A surface that mixes oily side chains with carboxylates poses a chemical problem: a binder must shield the first from water without leaving the second buried and unpartnered. The S4 domain-containing protein YaaA from Bacillaceae offers such a site, spread over helices, strands and loops, and the binder here is a nanobody. All structures and outcomes are computed, with a model rather than an assay deciding each verdict.

Target sequence: MEEKIEISTDYIPLGQFLKLANILESGGMIKVFLQENGVYVNDELETRRGKKLYPGDTVYVEDVGTFVVTKSAE

Starting nanobody: EVQLLESGGGLVQPGGSLRLSCAASGFILLFYSMSWVRQAPGKGPEWVSGIDPLRGPTYYADSVKGRFTISRDNSKNTLYLQMNSLRAEDTAVYYCARHATRRESDPGGYAYRGQGTLVTVSS

Residues are numbered sequentially along each chain, not by an antibody scheme. Each mutant carries one substitution in the binder and is compared with the working design, the best so far.

Binder Phe31, in CDR1, rests against target Met29, Val32 and Phe33, and its backbone hydrogen-bonds to target Asn37. Is F31V deleterious to binding?

Prediction: Yes, it is computed to be severely deleterious. The nanobody can no longer be placed reliably on the target. Valine is hydrophobic but short, and probably cannot cover this helical patch as the phenyl ring does.

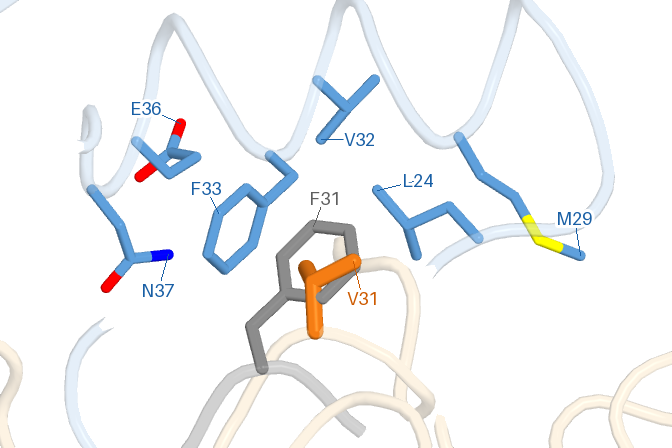
F31V beside target Met29, Val32, Phe33 and Asn37, with the old side chain gray, the new one orange and target residues blue. Only one of the repeated predictions is pictured each time, with dashes for its possible hydrogen bonds; the description keeps to bonds found in a majority of the models.

Binder Pro53, in CDR2, lies against target Asp63. Suppose P53I is swapped in: is that an upgrade for binding?

Prediction: No, a predicted downgrade. No trustworthy arrangement of the complex emerges, so there are no new contacts to read. A branched side chain may fit poorly where proline's compact ring sits.

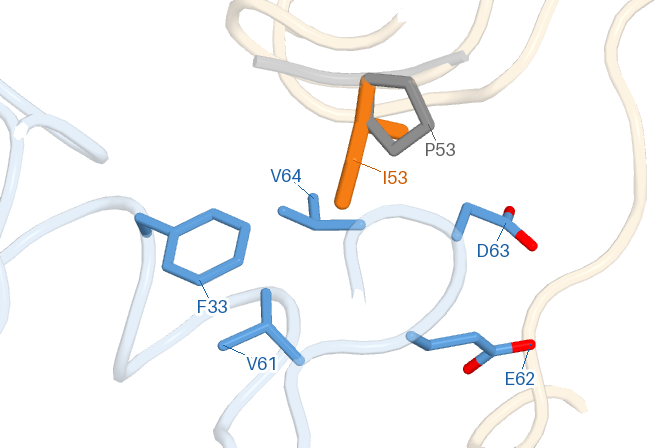
P53I near target Phe33, Asp63 and Val64.

Binder Pro57, also in CDR2, makes no lasting contact with the target. Does P57N give better affinity than the working design has?

Prediction: Yes, far better predicted affinity, and this mutant becomes the working design. Asn57 has no lasting contact either, so contacts do not explain the gain. Proline restricts the backbone, and removing it here may let the loop settle more favorably.

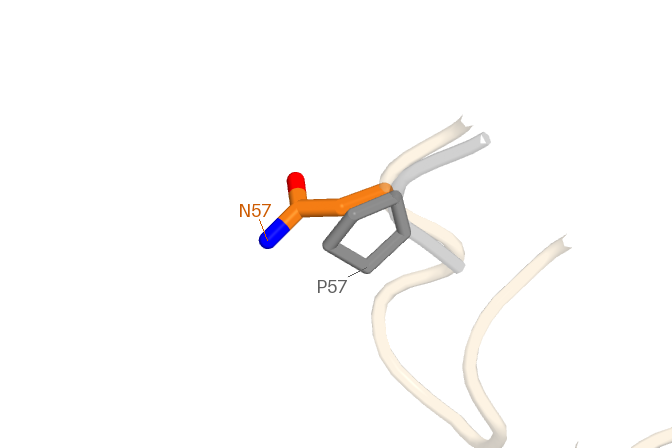
P57N, with no target residue near enough to be drawn.

With Asn57 in place, binder Pro53 touches target Asp63 and Val64. Is P53H deleterious to binding?

Prediction: Yes, strongly deleterious in the model, which finds no dependable placement for the binder. The imidazole may be too bulky for this spot, and the loop also loses proline's constraint.

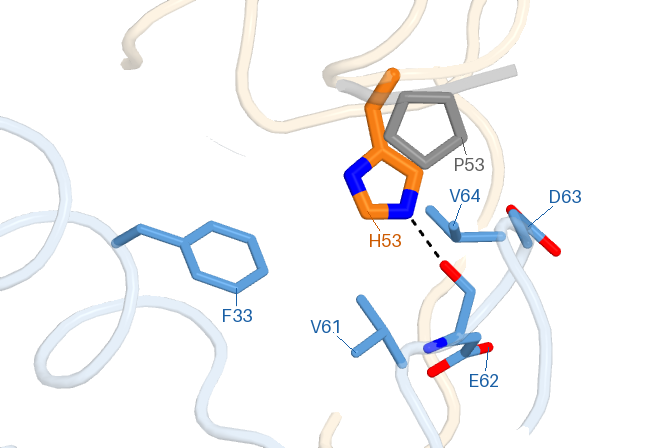
P53H near target Phe33, Glu62, Asp63 and Val64.

Binder Asp52, in CDR2, only grazes target Asp63. Would swapping in D52I be an upgrade?

Prediction: No, more of a wash for modelled binding, and Asp52 stays. Ile52 brushes target Asp63 and Val64, while binder Ser33 goes from leaning on that aspartate to hydrogen-bonding with it. Any relief from removing a negative charge may be offset by setting a nonpolar group beside a carboxylate.

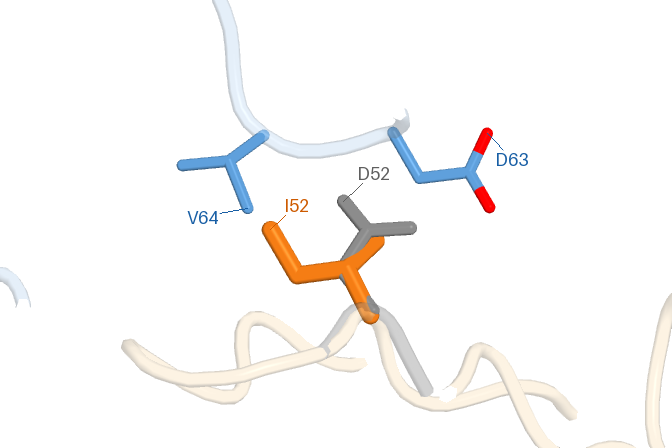
D52I beside target Asp63 and Val64.

Alanine keeps only a methyl group where the ring of binder Pro53 meets target Asp63 and Val64. Does P53A improve affinity over the working design?

Prediction: No, predicted affinity is poorer. Ala53 scarcely reaches those residues, although binder Ser33 gains a hydrogen bond to target Asp63 and binder Arg55 gains contact with target Val64. These additions apparently fail to replace the ring's fit and stiffness.

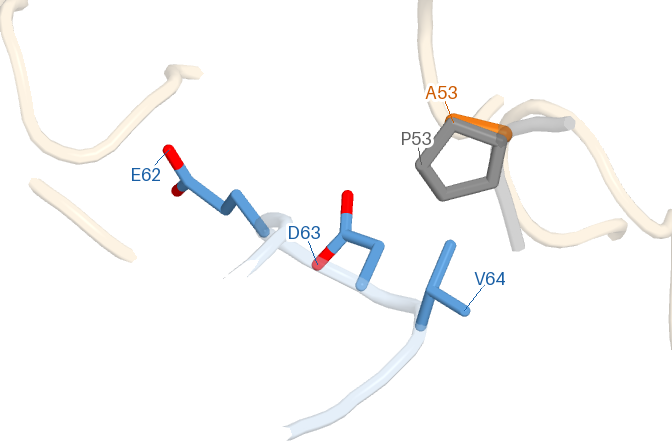
P53A beside target Glu62, Asp63 and Val64.

Binder Arg102, in CDR3, lies against target Tyr40 and hydrogen-bonds through its backbone to target Glu62. Is R102K deleterious to binding?

Prediction: No, it is computed to be neutral, and is not carried forward. Lys102 preserves both interactions and also leans on target Glu62. Lysine, likewise long and positive, seems an adequate stand-in, and the backbone bond needs no particular side-chain group.

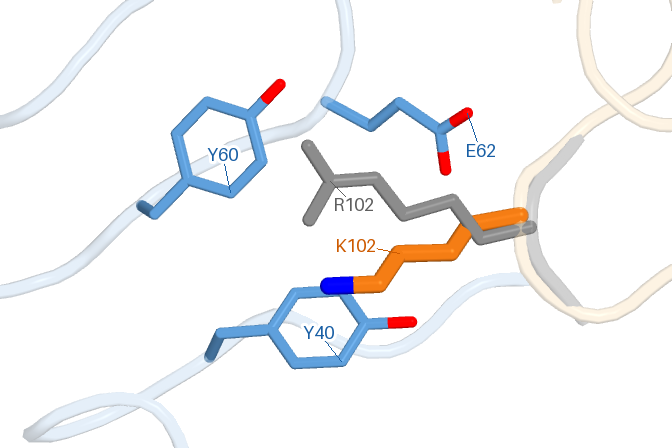
R102K beside target Tyr40, Tyr60 and Glu62.

Suppose P53S puts a small hydroxyl side chain where binder Pro53 meets target Asp63 and Val64. Is that an upgrade?

Prediction: No, a downgrade in predicted binding. Ser53 touches target Asp63 and hydrogen-bonds to it through both backbone and side chain. However, binder Asp52 now presses against that same negative residue, binder Ser33 loses its contact there, and binder Arg55 leaves target Phe67. Charge repulsion and a looser loop plausibly outweigh the new bonds.

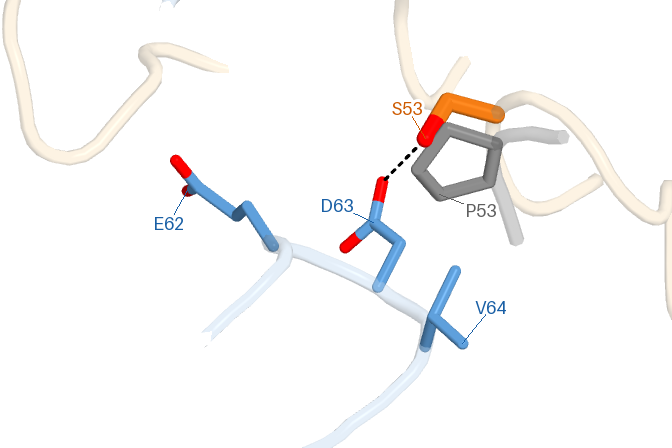
P53S beside target Glu62, Asp63 and Val64.

Binder Arg103, in CDR3, hydrogen-bonds to the backbone of target Glu36 and contacts target Asn37 and Leu45. Does the charge reversal R103E give better affinity?

Prediction: No, computed affinity is poorer. Glu103 keeps contact with target Leu45 and finds a hydrogen bond to target Tyr40, but the links to Glu36 and Asn37 disappear. A carboxylate cannot donate a hydrogen bond to a backbone carbonyl, and its charge probably suits this acidic surface less well.

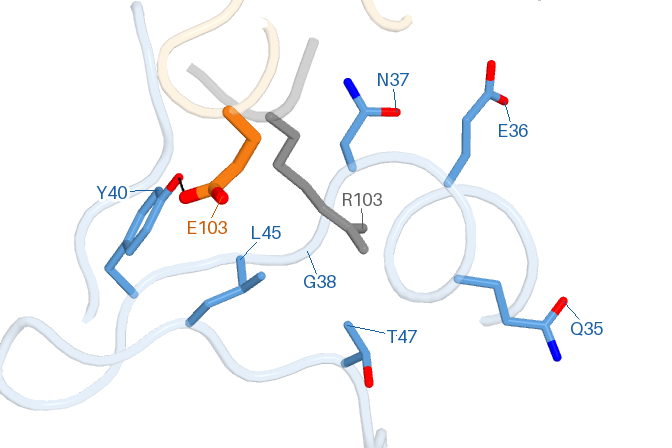
R103E among target Glu36, Asn37, Tyr40 and Leu45.

Binder Leu54, in CDR2, nestles among target Ile23, Leu24, Phe33 and Val64. Is L54V deleterious to binding?

Prediction: Yes, the predicted harm is large. Val54 still meets target Ile23 and Val64 but loses Leu24 and Phe33, and a new hydrogen bond from binder Ser33 to target Asp63 does not compensate. Valine, one carbon shorter, likely leaves this hydrophobic hollow underfilled.

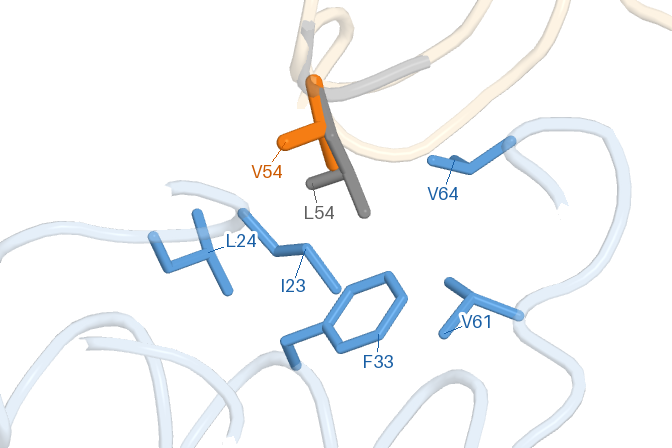
L54V among target Ile23, Leu24, Phe33 and Val64.

Suppose R102Q removes the charge from binder Arg102, whose side chain touches target Tyr40 and whose backbone bonds to target Glu62. Would that be an upgrade?

Prediction: No, a wash in the model, so Arg102 remains. Gln102 gives up the tyrosine contact but retains the backbone hydrogen bond. This suggests that neither the positive charge nor the contact with the ring contributes much.

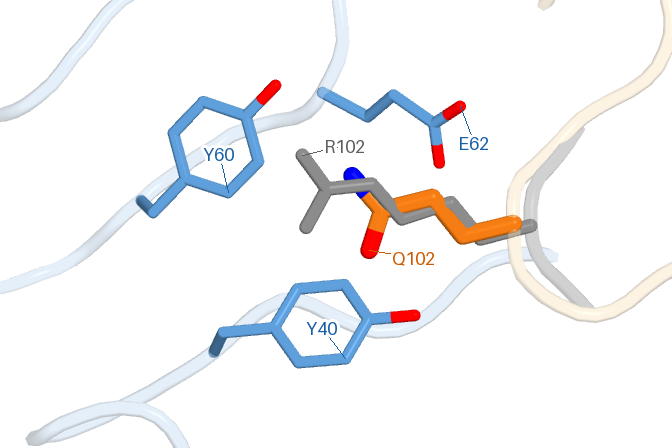
R102Q beside target Tyr40, Tyr60 and Glu62.

F31N places a polar amide where binder Phe31 covers target Met29, Val32 and Phe33. Does this mutant have better affinity than the working design?

Prediction: No, its expected affinity is far poorer. The model cannot settle on a bound arrangement. Asparagine is small and well solvated by water, probably a poor replacement for a ring against nonpolar side chains.

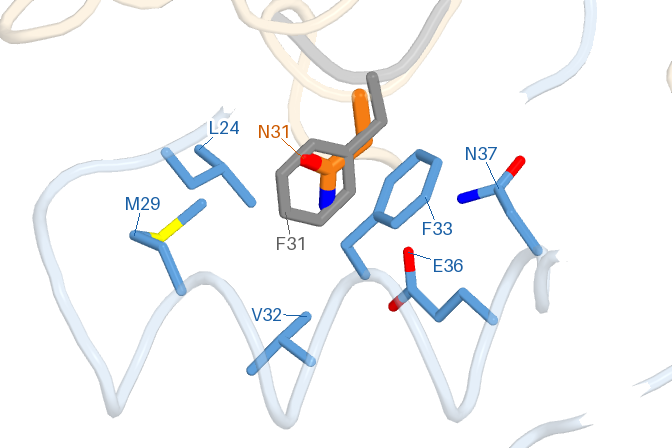
F31N beside target Met29, Val32, Phe33 and Asn37.

Binder Arg55, in CDR2, forms a salt bridge with target Glu3, hydrogen-bonds to the backbone of target Ala21 and touches target Phe67. Is R55W deleterious to binding?

Prediction: No, it is predicted to be neutral, and Arg55 is kept. Trp55 hydrogen-bonds to the backbone of target Asn22 and spreads over target Ile23, Val64 and Phe67. Elsewhere, binder Ser33, Leu54 and Arg103 lose contact with target Asp63, Ile23 and Asn37, respectively. The indole's broader nonpolar contact may roughly repay those losses and the missing salt bridge.

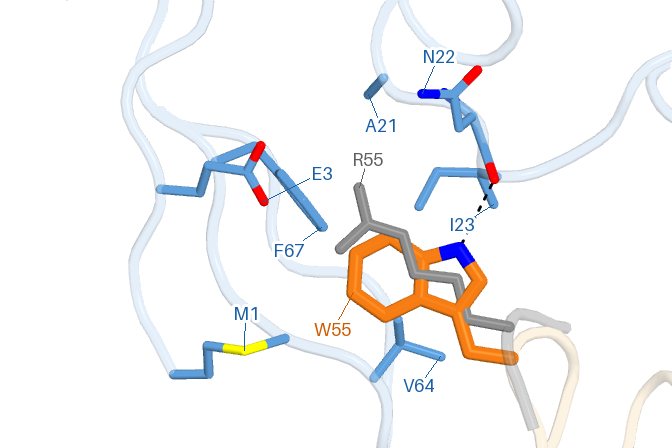
R55W among target Glu3, Ala21, Asn22, Ile23, Val64 and Phe67.

Binder Ala100, in CDR3, makes only glancing contact with target Glu62. Would swapping in A100Y be an upgrade?

Prediction: No, modelled binding hardly changes, and Ala100 stays. Tyr100 likewise only skims target Glu62. The large ring appears to find room but no useful partner.

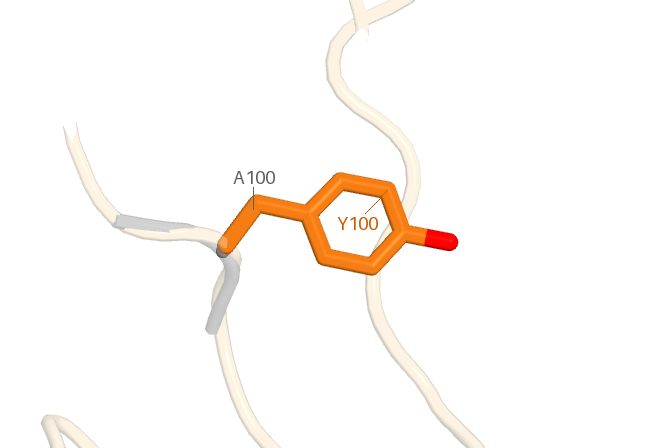
A100Y, with no target residue near enough to be drawn.

P53G removes the side chain with which binder Pro53 meets target Asp63 and Val64. Does it give better affinity?

Prediction: No, far poorer predicted affinity. Gly53 holds no consistent contact, and binder Arg55 loses its bond to the backbone of target Ala21. Binder Ser33 gains a hydrogen bond to target Asp63, and binder Arg55 and Thr101 reach target Val64 and Glu62, respectively. Lost packing and glycine's flexibility probably cost much more than these gains return.

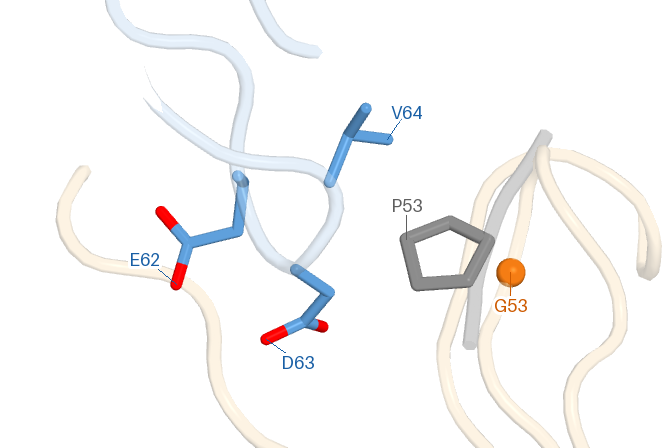
P53G beside target Glu62, Asp63 and Val64.

Binder Asn57 has no persistent partner on the target. Is N57S deleterious to binding?

Prediction: No, it is computed to be neutral, and Asn57 is retained. Ser57 also lacks a persistent partner. Since serine serves about as well as asparagine, the earlier gain here likely comes from removing proline rather than adding an amide.

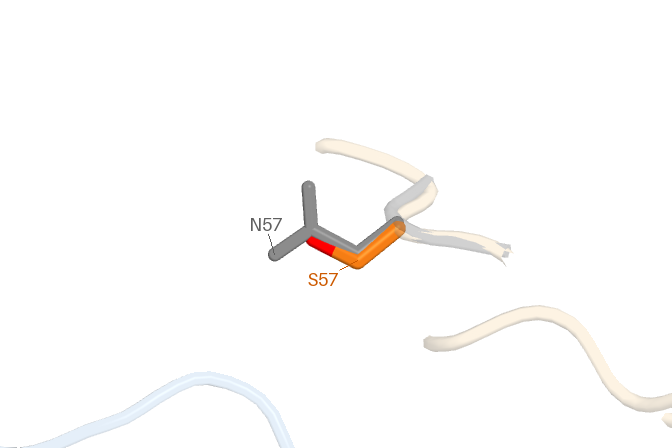
N57S, with no target residue near enough to be drawn.

Suppose D52N turns binder Asp52, which lightly brushes target Asp63, into an amide. Is that an upgrade?

Prediction: Yes, a predicted upgrade, and the substitution joins P57N in the working design. Asn52 settles against target Asp63 and hydrogen-bonds to its backbone, while binder Ser33 trades simple contact with that aspartate for a hydrogen bond. D52I also removes the charge and brings the Ser33 bond without a net benefit, so the amide's own fit and hydrogen bond probably make the difference.

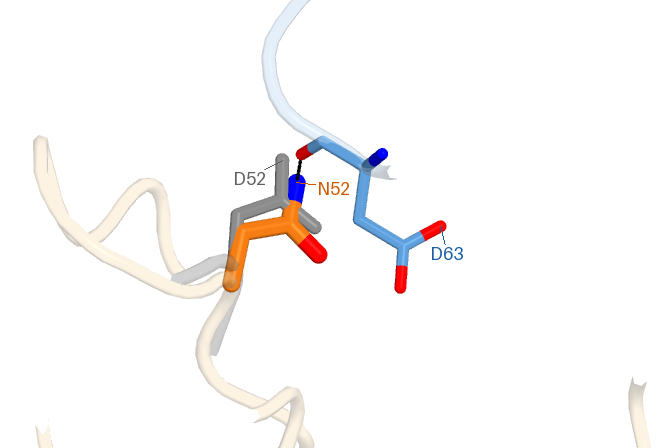
D52N beside target Asp63.

F31Y adds a hydroxyl to binder Phe31, whose ring sits on target Met29, Val32 and Phe33. Does it give better affinity than the working design has?

Prediction: No, modelled affinity is far poorer. No reliable complex results, so contacts cannot show why. The hydroxyl may crowd the patch or be buried without a partner, suggesting that an aromatic ring alone is not enough.

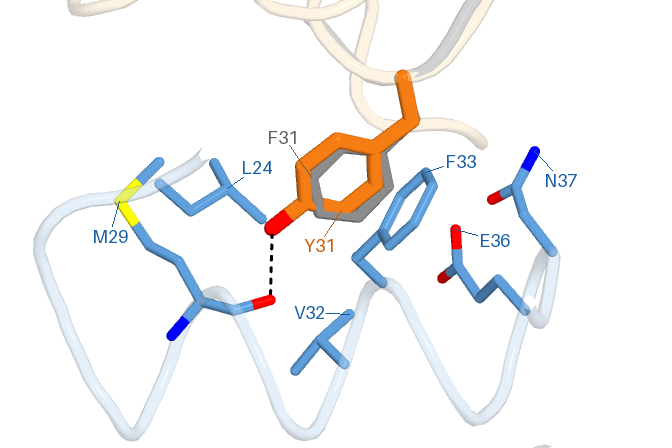
F31Y beside target Met29, Val32, Phe33 and Asn37.

The best design overall carries P57N and D52N. Its interface is modelled with confidence, and it is predicted to bind far better than the starting nanobody.

Final sequence: EVQLLESGGGLVQPGGSLRLSCAASGFILLFYSMSWVRQAPGKGPEWVSGINPLRGNTYYADSVKGRFTISRDNSKNTLYLQMNSLRAEDTAVYYCARHATRRESDPGGYAYRGQGTLVTVSS

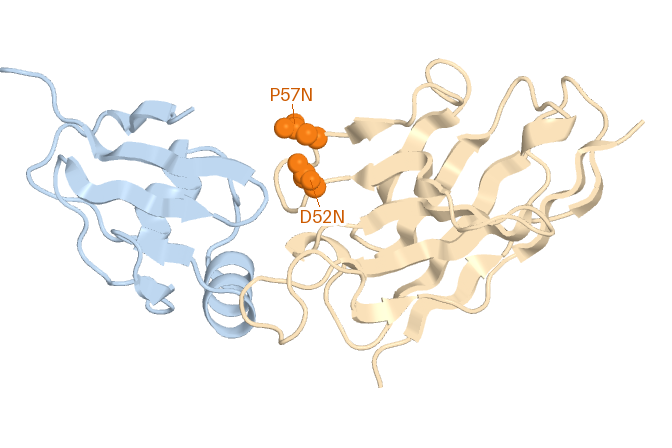
The whole final complex, with the target pale blue, the binder pale orange and the substituted binder side chains Asn52 and Asn57 as orange spheres.

Against this target, the predictions favor a closely fitted nonpolar core: binder Phe31 on target Met29, Val32 and Phe33, and binder Leu54 among target Ile23, Leu24, Phe33 and Val64. Around target Asp63, they favor a compact, rigid proline at binder position 53 and a neutral hydrogen-bond donor, asparagine, at 52. Binder position 57 fares better with a small polar residue than with proline, and 103 prefers arginine, reaching the backbone of target Glu36, to glutamate.

There is more freedom at binder position 55 (arginine or tryptophan), 100 (alanine or tyrosine) and 102 (arginine, lysine or glutamine, all keeping the backbone bond to target Glu62). In the binder, the predictions argue against shrinking Phe31 or adding polarity to it, shortening Leu54, replacing Pro53, and placing negative charge at 52 or 103 beside the target's acidic residues.